# Side-chain changes in a nanobody designed against dynein light chain

The target, dynein light chain: MAEDLKVVIKSVDMGEEMQSEAIEVTTQAVKQSVQEKDMAAHIKREFDKKYQPTWHCIVGKSFGSYVTHETKHFIYFYIGNLAVLLFKSG

The starting nanobody: QVQLAESGGGLVQAGGSLRLSCAASGRTFNLILQGWFRQAPGKERDFVAGILVRSGYTYYADSVKGRFTITRDNYKNTLYLQMDSLKPEDTAVYYCKGSVYKPSRGEGEDVWGQGTLVTVSS

This is the structural model for those sequences.
Amino acid sequence: MAEDLKVVIKSVDMGEEMQSEAIEVTTQAVKQSVQEKDMAAHIKREFDKKYQPTWHCIVGKSFGSYVTHETKHFIYFYIGNLAVLLFKSG
Amino acid sequence: QVQLAESGGGLVQAGGSLRLSCAASGRTFNLILQGWFRQAPGKERDFVAGILVRSGYTYYADSVKGRFTITRDNYKNTLYLQMDSLKPEDTAVYYCKGSVYKPSRGEGEDVWGQGTLVTVSS
């Protein structure tokens, strides 16, 4: 039972309502998925649906990244021991 | 700040039903996730059921699936646990939990209620 999913934002350029949505969608993805790629797919698809394409999502325990994003459409955070990068570009 | 208050505990016979409530007050906009936990005497606090506030997605401990139902009234900011087909092993103090996210702090936090006692007898 993974009830200890501590959320810490590391970098953000995103409105507060969208931040809360990102955290909730990610929490669901983590609880319903085993593999990190399935978590990323769920998050990306929900955000494309709600906030229009094109979103990109990376989920993993350790990765480097350097990306370009649309203004107000970027969040990078930890949930438990997983890092999550979610941003819109395209 | 979010505050949680449980109610609805009591004594009930085996096979009976009980409905717990958890009223949330304060800055409830920050709630992402709520759940129920229980602690029997001499045991660790165990997960019972959880619900995501926005989506309504629910998940349950195996020991209560099919017997308990978690719901939330988002208008009243009140979490419920409908407990059916109760057994003596369901006897415990039941706690309401909320997980909050505060954008101004960039962090999530957990809050707990004070608990409500459920006693199931034969």
């Amino acid at each position: 039972m993974a009830e200890d999913l501590k959320v810490v934002i590391k970098s953000v350029d995103m409105g507060e309502e969208m931040q809360s949505e990102a955290i909730e969608v990610t929490t669901q993805a983590v609880k319903q998925s085993v593999q990190e790629k399935d978590m990323a797919a769920h998050i990306k698809r929900e955000f494309d649906k709600k906030y229009q394409p094109t979103w990109h999502c990376i989920v993993g325990k350790s990765f480097g990244s350097y990306v370009t994003h649309e203004t107000k459409h970027f969040i990078y955070f930890y949930i438990g021991n997983l890092a999550v990068l979610l941003f819109k570009s395209g | 700040q979010v505050q949680l208050a449980e109610s609805g505990g009591g004594l009930v016979q085996a096979g009976g039903s009980l409905r717990l409530s958890c009223a949330a007050s304060g800055r409830t906009f920050n709630l992402i996730l709520q759940g129920w936990f229980r602690q029997a005497p001499g045991k660790e606090r165990d997960f019972v059921a959880g619900i995501l506030v926005r989506s309504g997605y629910t998940y349950y401990a195996d020991s209560v699936k099919g017997r308990f139902t978690i719901t939330r009234d988002n208008y009243k900011n009140t979490l419920y646990l409908q407990m059916d087909s109760l057994k003596p092993e369901d006897t415990a103090v039941y706690y309401c939990k909320g997980s909050v996210y505060k954008p101004s702090r960039g962090e999530g936090e957990d809050v707990w209620g004070q608990g409500t006692l459920v006693t199931v007898s034969s």

The site comprised the target's N-terminal residues, a strand including V7 to I9, and a helical face from E16 to Q32. The binder's CDR3 paired with the strand, while CDR1 and CDR2 lay against the helix. Residues are numbered sequentially along each chain, not by an antibody scheme.

All structures and binding changes here were computed, not measured in the lab. Each mutant was compared with the parent, the best design up to that point.

## L52A and G108R

Binder L52, in CDR2, rested against target E24, T27 and Q28, and G108, in CDR3, shared a backbone hydrogen bond with target V7. With alanine and arginine in their places, predicted affinity fell sharply. No reliable pose emerged. Lost packing at 52 or crowding at 108 could have been responsible.

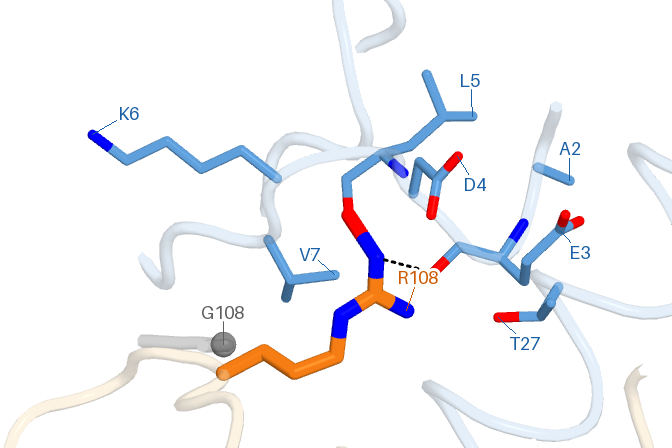
G108R near target L5, K6 and V7, with the old side chain gray, the new one orange and target residues blue. Dashes in these pictures mark polar contacts in a single prediction; the text counts only contacts that most of the models share.

## Y57R and Y101E

Binder Y57 lay on target Q28 and Q32. Y101 bridged strand and helix, touching target V7, I9, Q19 and I23 and hydrogen-bonding to Q19. The calculation strongly disfavored the pair and left the pose uncertain. Glutamate probably suited the largely nonpolar surroundings of 101 poorly.

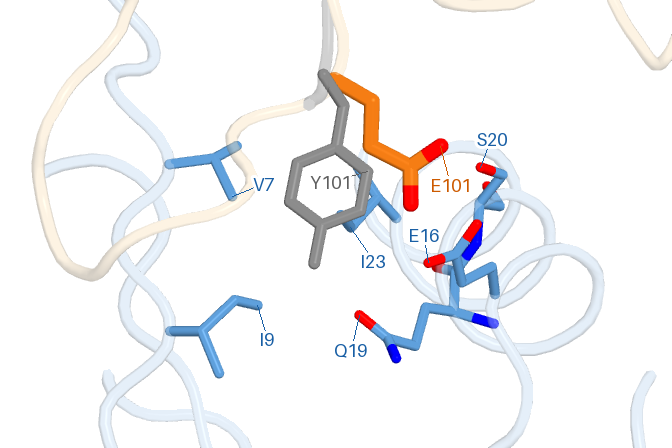
Y101E overlaid on the parent's pose, near target V7, I9, Q19 and I23.

## I32L and Y101K

Lysine replaced the same bridging tyrosine, and leucine replaced CDR1's I32, which contacted target S20, I23 and E24. Predicted affinity decreased greatly, with no dependable pose. A positive charge may have fitted 101 no better than a negative one, though I32L could have contributed.

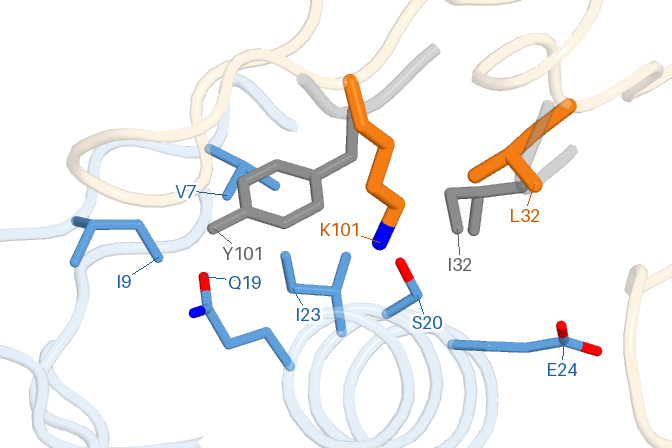
Y101K and I32L overlaid on the parent's pose, near target I9, Q19, S20, I23 and E24.

## L52V

Here the binder leucine lying on target E24, T27 and Q28 was shortened to valine. This change alone was predicted to diminish binding severely, and the complex could not be modelled with confidence. Leucine's reach and shape apparently mattered, which could also account for the alanine mutant.

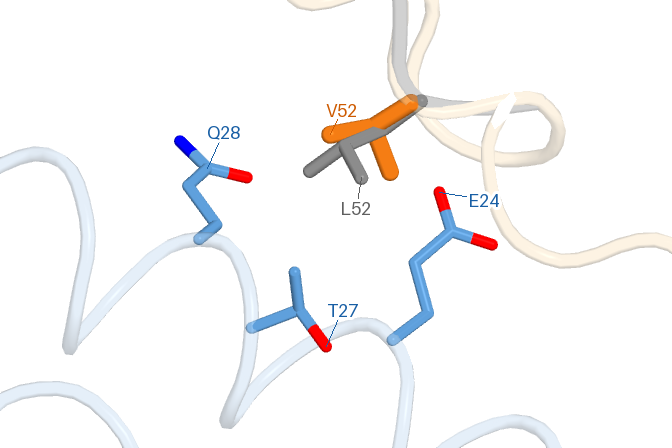
L52V overlaid on the parent's pose, beside target E24, T27 and Q28.

## E107I

Binder E107, in CDR3, only grazed target K6 and V7. Isoleucine left predicted affinity about level and was not kept. It merely brushed V7, so its hydrophobic surface probably found little to bury.

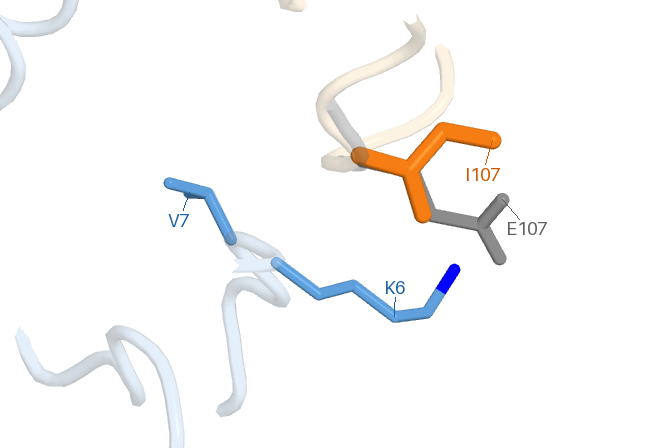
E107I beside target K6 and V7.

## R54G and Y101R

Binder R54 formed salt bridges with target E17, E21 and E24, lay against S20 and came near the like-charged K50. It became glycine, while Y101, between strand and helix, became arginine. Predicted affinity fell steeply, and no credible pose remained. Losing either the charge pairing or the aromatic packing might explain this.

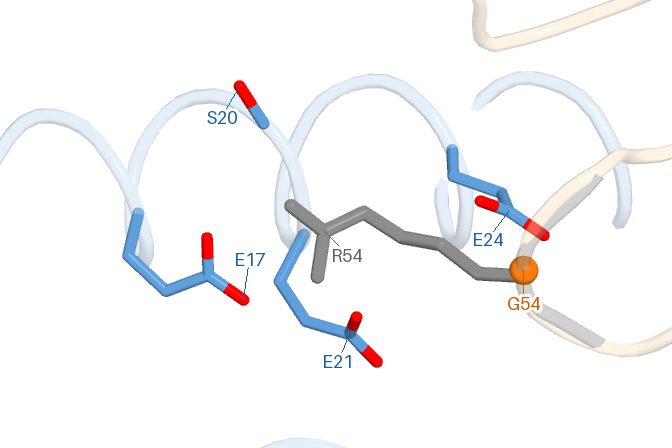
R54G overlaid on the parent's pose, near target E17, S20, E21 and E24.

## F29Y

Binder F29, in CDR1, had no lasting contact with the target. Adding a hydroxyl made little difference to predicted affinity, and the parent stayed. Tyrosine also made no stable contact, although binder R54 lost its packing on target E21 and Y59 its hydrogen bond to K31.

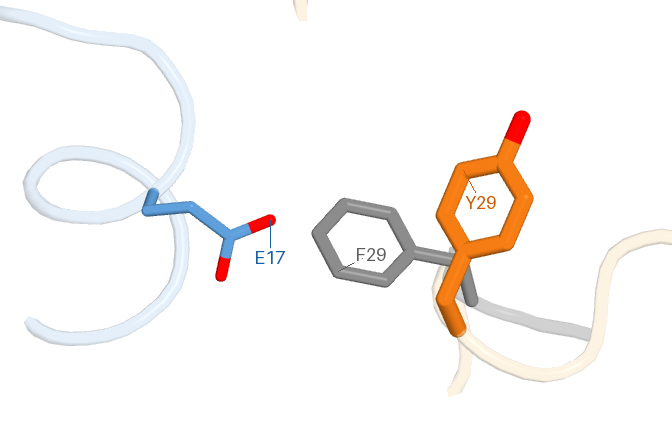
F29Y with target E17.

## L33Y, V53Q and E107W

Binder L33 leaned on target K31, whereas V53 only skimmed E24, and E107 skimmed K6 and V7. The three changes were disfavored by the calculation. Y33 left K31 and scarcely reached D4, while Q53 and W107 remained marginal. The salt bridge from binder R54 to target E24 disappeared, as did contacts from F47 to M1 and K97 to E3. The added bulk seemed to disturb existing contacts without replacing them.

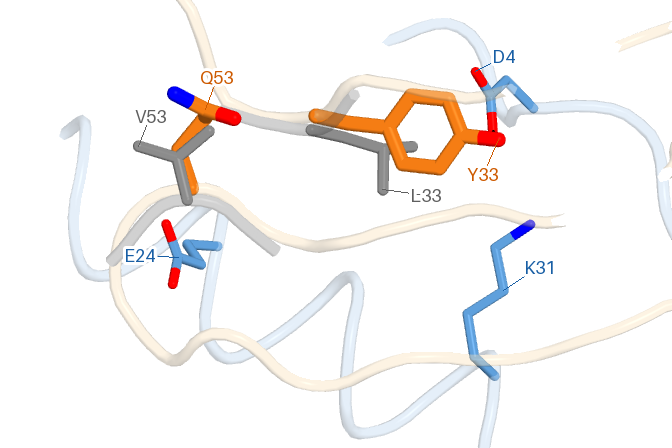
L33Y and V53Q near target D4, E24 and K31.

## L33F, Y59V and K97H

Binder L33 and Y59 both touched target K31, Y59 with a hydrogen bond, and K97 bonded to the backbone of target E3. Predicted affinity decreased for this mutant. The nanobody took a different pose, with F33 on target K6 and V7, V59 on L5 and H97 on K6. Giving up the hold on K31 may have allowed the shift.

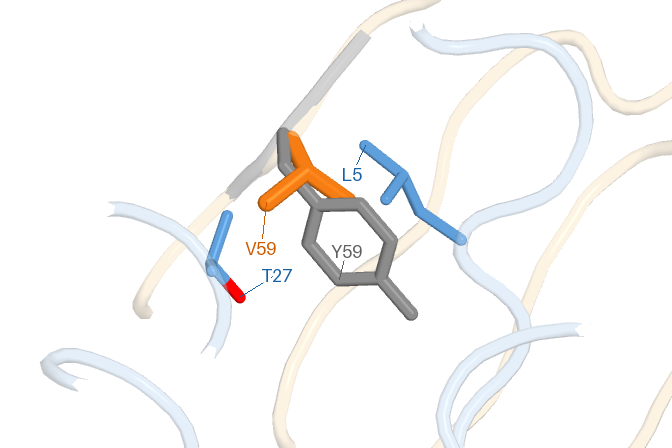
Y59V near target L5 and T27, with the parent overlaid on the new pose.

## G106V

Binder G106 paired with target I9 through a backbone hydrogen bond. With valine there, predicted affinity fell. That bond survived and binder V53 gained a backbone bond to target E24, but R54 lost its E24 salt bridge and E21 packing, and Y59 its bond to K31. A branch close to the backbone may have nudged the whole binder.

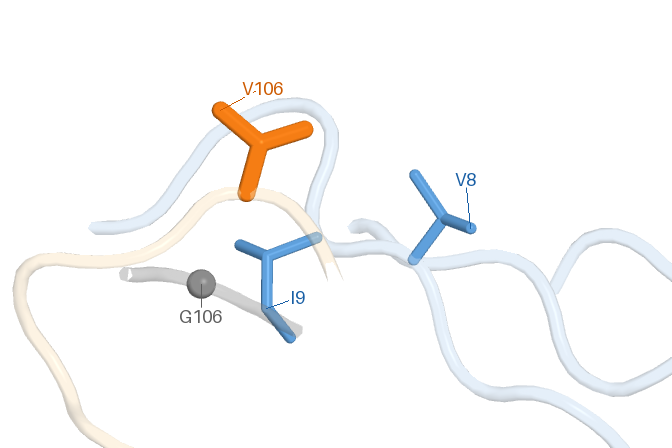
G106V beside target V8 and I9.

## Y57R, Y59W and E107W

Binder Y57 covered target Q28 and Q32, Y59 hydrogen-bonded to K31, and E107 sat at the edge of the strand. Together, the replacements were predicted to diminish binding greatly. Without a trustworthy pose, the cause was unclear, though reshaping both CDR2 tyrosines may have loosened the hold on the helix.

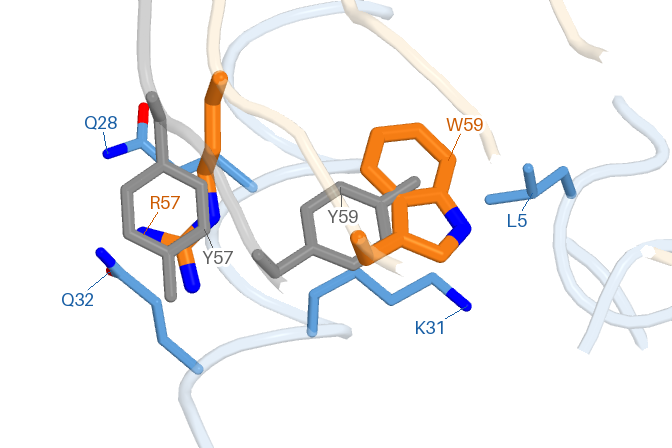
Y57R and Y59W near target L5, Q28, K31 and Q32.

## S99F

Binder S99, in CDR3, made no persistent contact with the target. Predicted affinity rose with phenylalanine, and this mutant became the parent. The ring settled on target L5 and V7, probably covering nonpolar surface that serine could not reach. Binder N30 gained a hydrogen bond to target S20, while Y101 let go of V7 and F47 of M1.

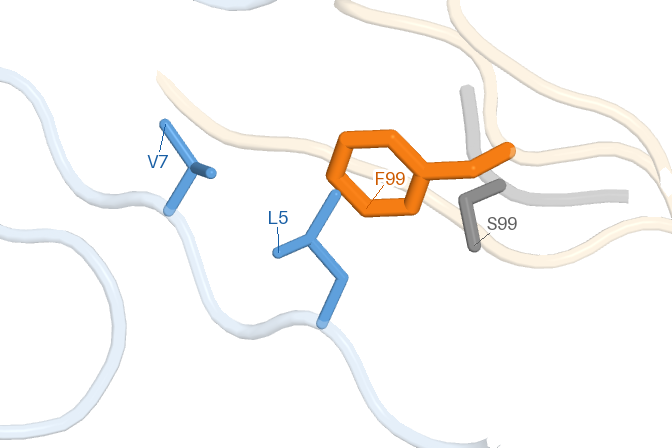
S99F beside target L5 and V7.

## Y59Q and G108T

In this parent, binder Y59 touched target A2 and K31, and G108 made its backbone bond to V7. The calculation favored the pair, and both were carried forward. Q59 hydrogen-bonded to K31. T108 kept the backbone pairing, added a hydrogen bond to the V7 backbone and nestled against that residue, plausibly using both its hydroxyl and its methyl group. Binder F99 lost V7 but gained D4, and the N30 bond to S20 vanished. Neither change could be credited separately.

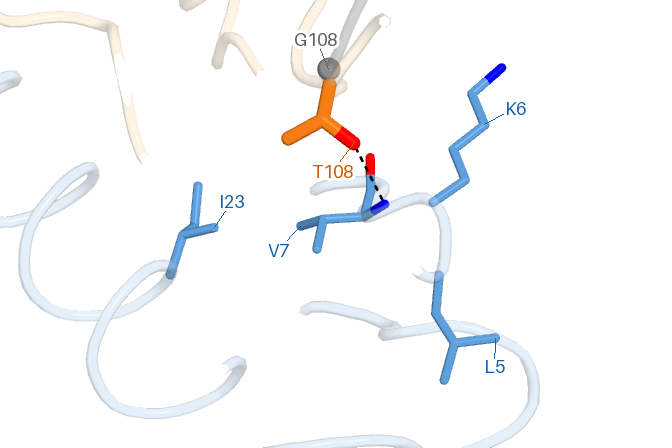
G108T near target L5, K6, V7 and I23.

## R54Y, Y57V and Y101V

Binder R54 formed salt bridges with target E21 and E24, Y57 spanned Q28, K31 and Q32, and Y101 contacted I9, Q19 and I23. Replacing all three brought a large decrease in predicted affinity and no convincing pose. Valine was hydrophobic, but perhaps too short for 101, and tyrosine could not supply the charge of R54.

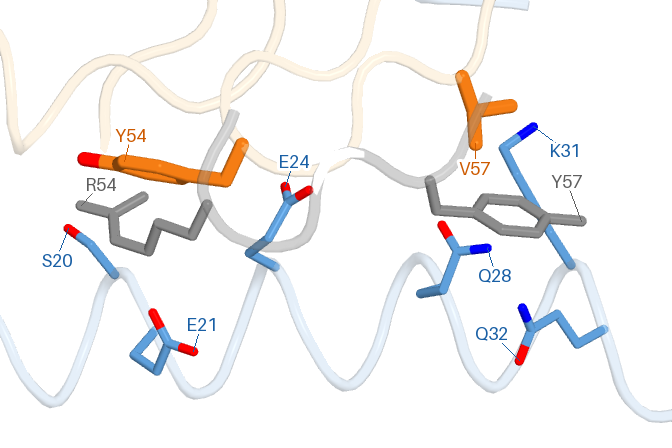
R54Y and Y57V near target E21, E24, Q28, K31 and Q32.

## L33E, Y57R and G106L

Binder L33 now rested on target D4, Y57 lay along Q28, K31 and Q32, and G106 paired with I9. This combination was predicted to boost binding and became the parent. E33 formed a salt bridge with K31 and a hydrogen bond to the M1 backbone, despite the nearby negative charge of D4. Binder F37, Q59 and K97 also engaged M1. L106 kept the backbone bond and added packing on I9, perhaps fitting because leucine branches farther out than valine.

R57 retained only Q28, and binder L52 lost target T27. The individual contributions were unresolved, but Y57R, present in two strongly disfavored mutants, was evidently tolerated in this setting.

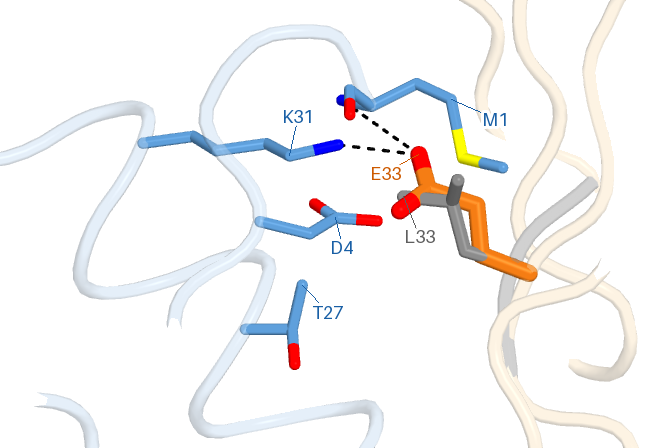
L33E near target M1, D4, T27 and K31.

## L106H

Binder L106 both bonded to and lay against target I9. Predicted affinity held roughly steady with histidine, so leucine stayed. Histidine preserved both interactions, and binder R27 gained a salt bridge to target E16. The position seemed to accept different side chains unbranched at the β-carbon.

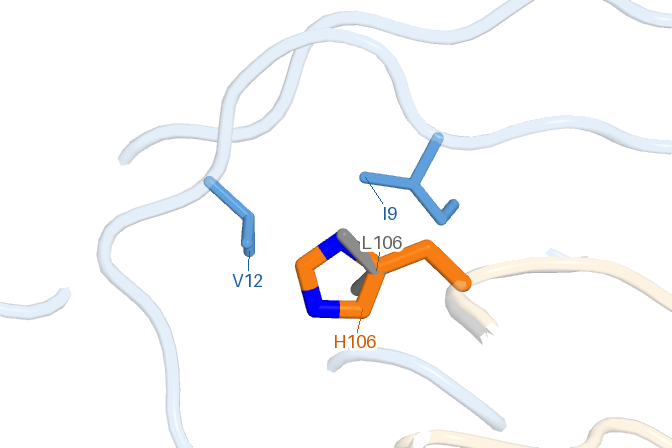
L106H near target I9 and V12.

## R54Q and T108Y

Binder R54 lay across target S20, E21 and E24, forming a salt bridge with E24, while T108 bonded to V7 and touched I23. The mutant was heavily disfavored by the calculation, and its pose was unreliable. Glutamine removed a complementary charge, and tyrosine may have overfilled the space between strand and helix.

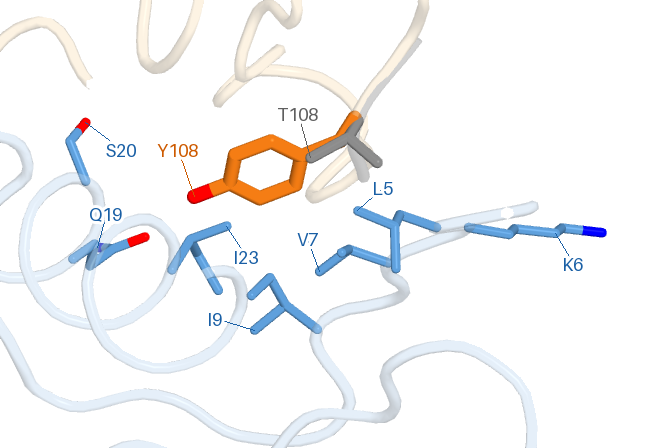
T108Y near target V7, I9, Q19 and I23.

## What the target wants from a binder

The best design carried L33E, Y57R, Y59Q, S99F, G106L and G108T. Its predicted affinity was far above that of the start, and its interface was modelled with confidence.

Its sequence: QVQLAESGGGLVQAGGSLRLSCAASGRTFNLIEQGWFRQAPGKERDFVAGILVRSGRTQYADSVKGRFTITRDNYKNTLYLQMDSLKPEDTAVYYCKGFVYKPSRLETEDVWGQGTLVTVSS

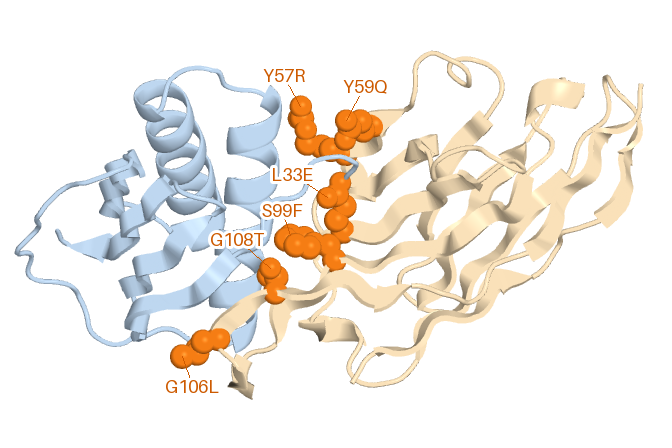
The final complex, with the target pale blue, the binder pale orange and the changed side chains as orange spheres.

On the helix, the predictions favored leucine at binder position 52, arginine at 54 facing target E21 and E24, and tyrosine at 101 across I9, Q19 and I23. The evidence was most direct for L52, since R54 and Y101 were only replaced alongside other changes.

Along the strand, they favored backbone pairing from binder 106 and 108, with leucine or histidine at 106 and a compact threonine at 108. Phenylalanine at 99, near the target's N-terminal segment, was the only change to raise predicted affinity by itself. Glutamate at 33 and glutamine at 59, both adopted within combinations, offered polar partners to target K31 and the M1 backbone.

The predictions argued against shortening L52 or putting valine at 106. Less conclusively, they also disfavored removing the charge at 54, making 101 charged or small, and placing large side chains at 108.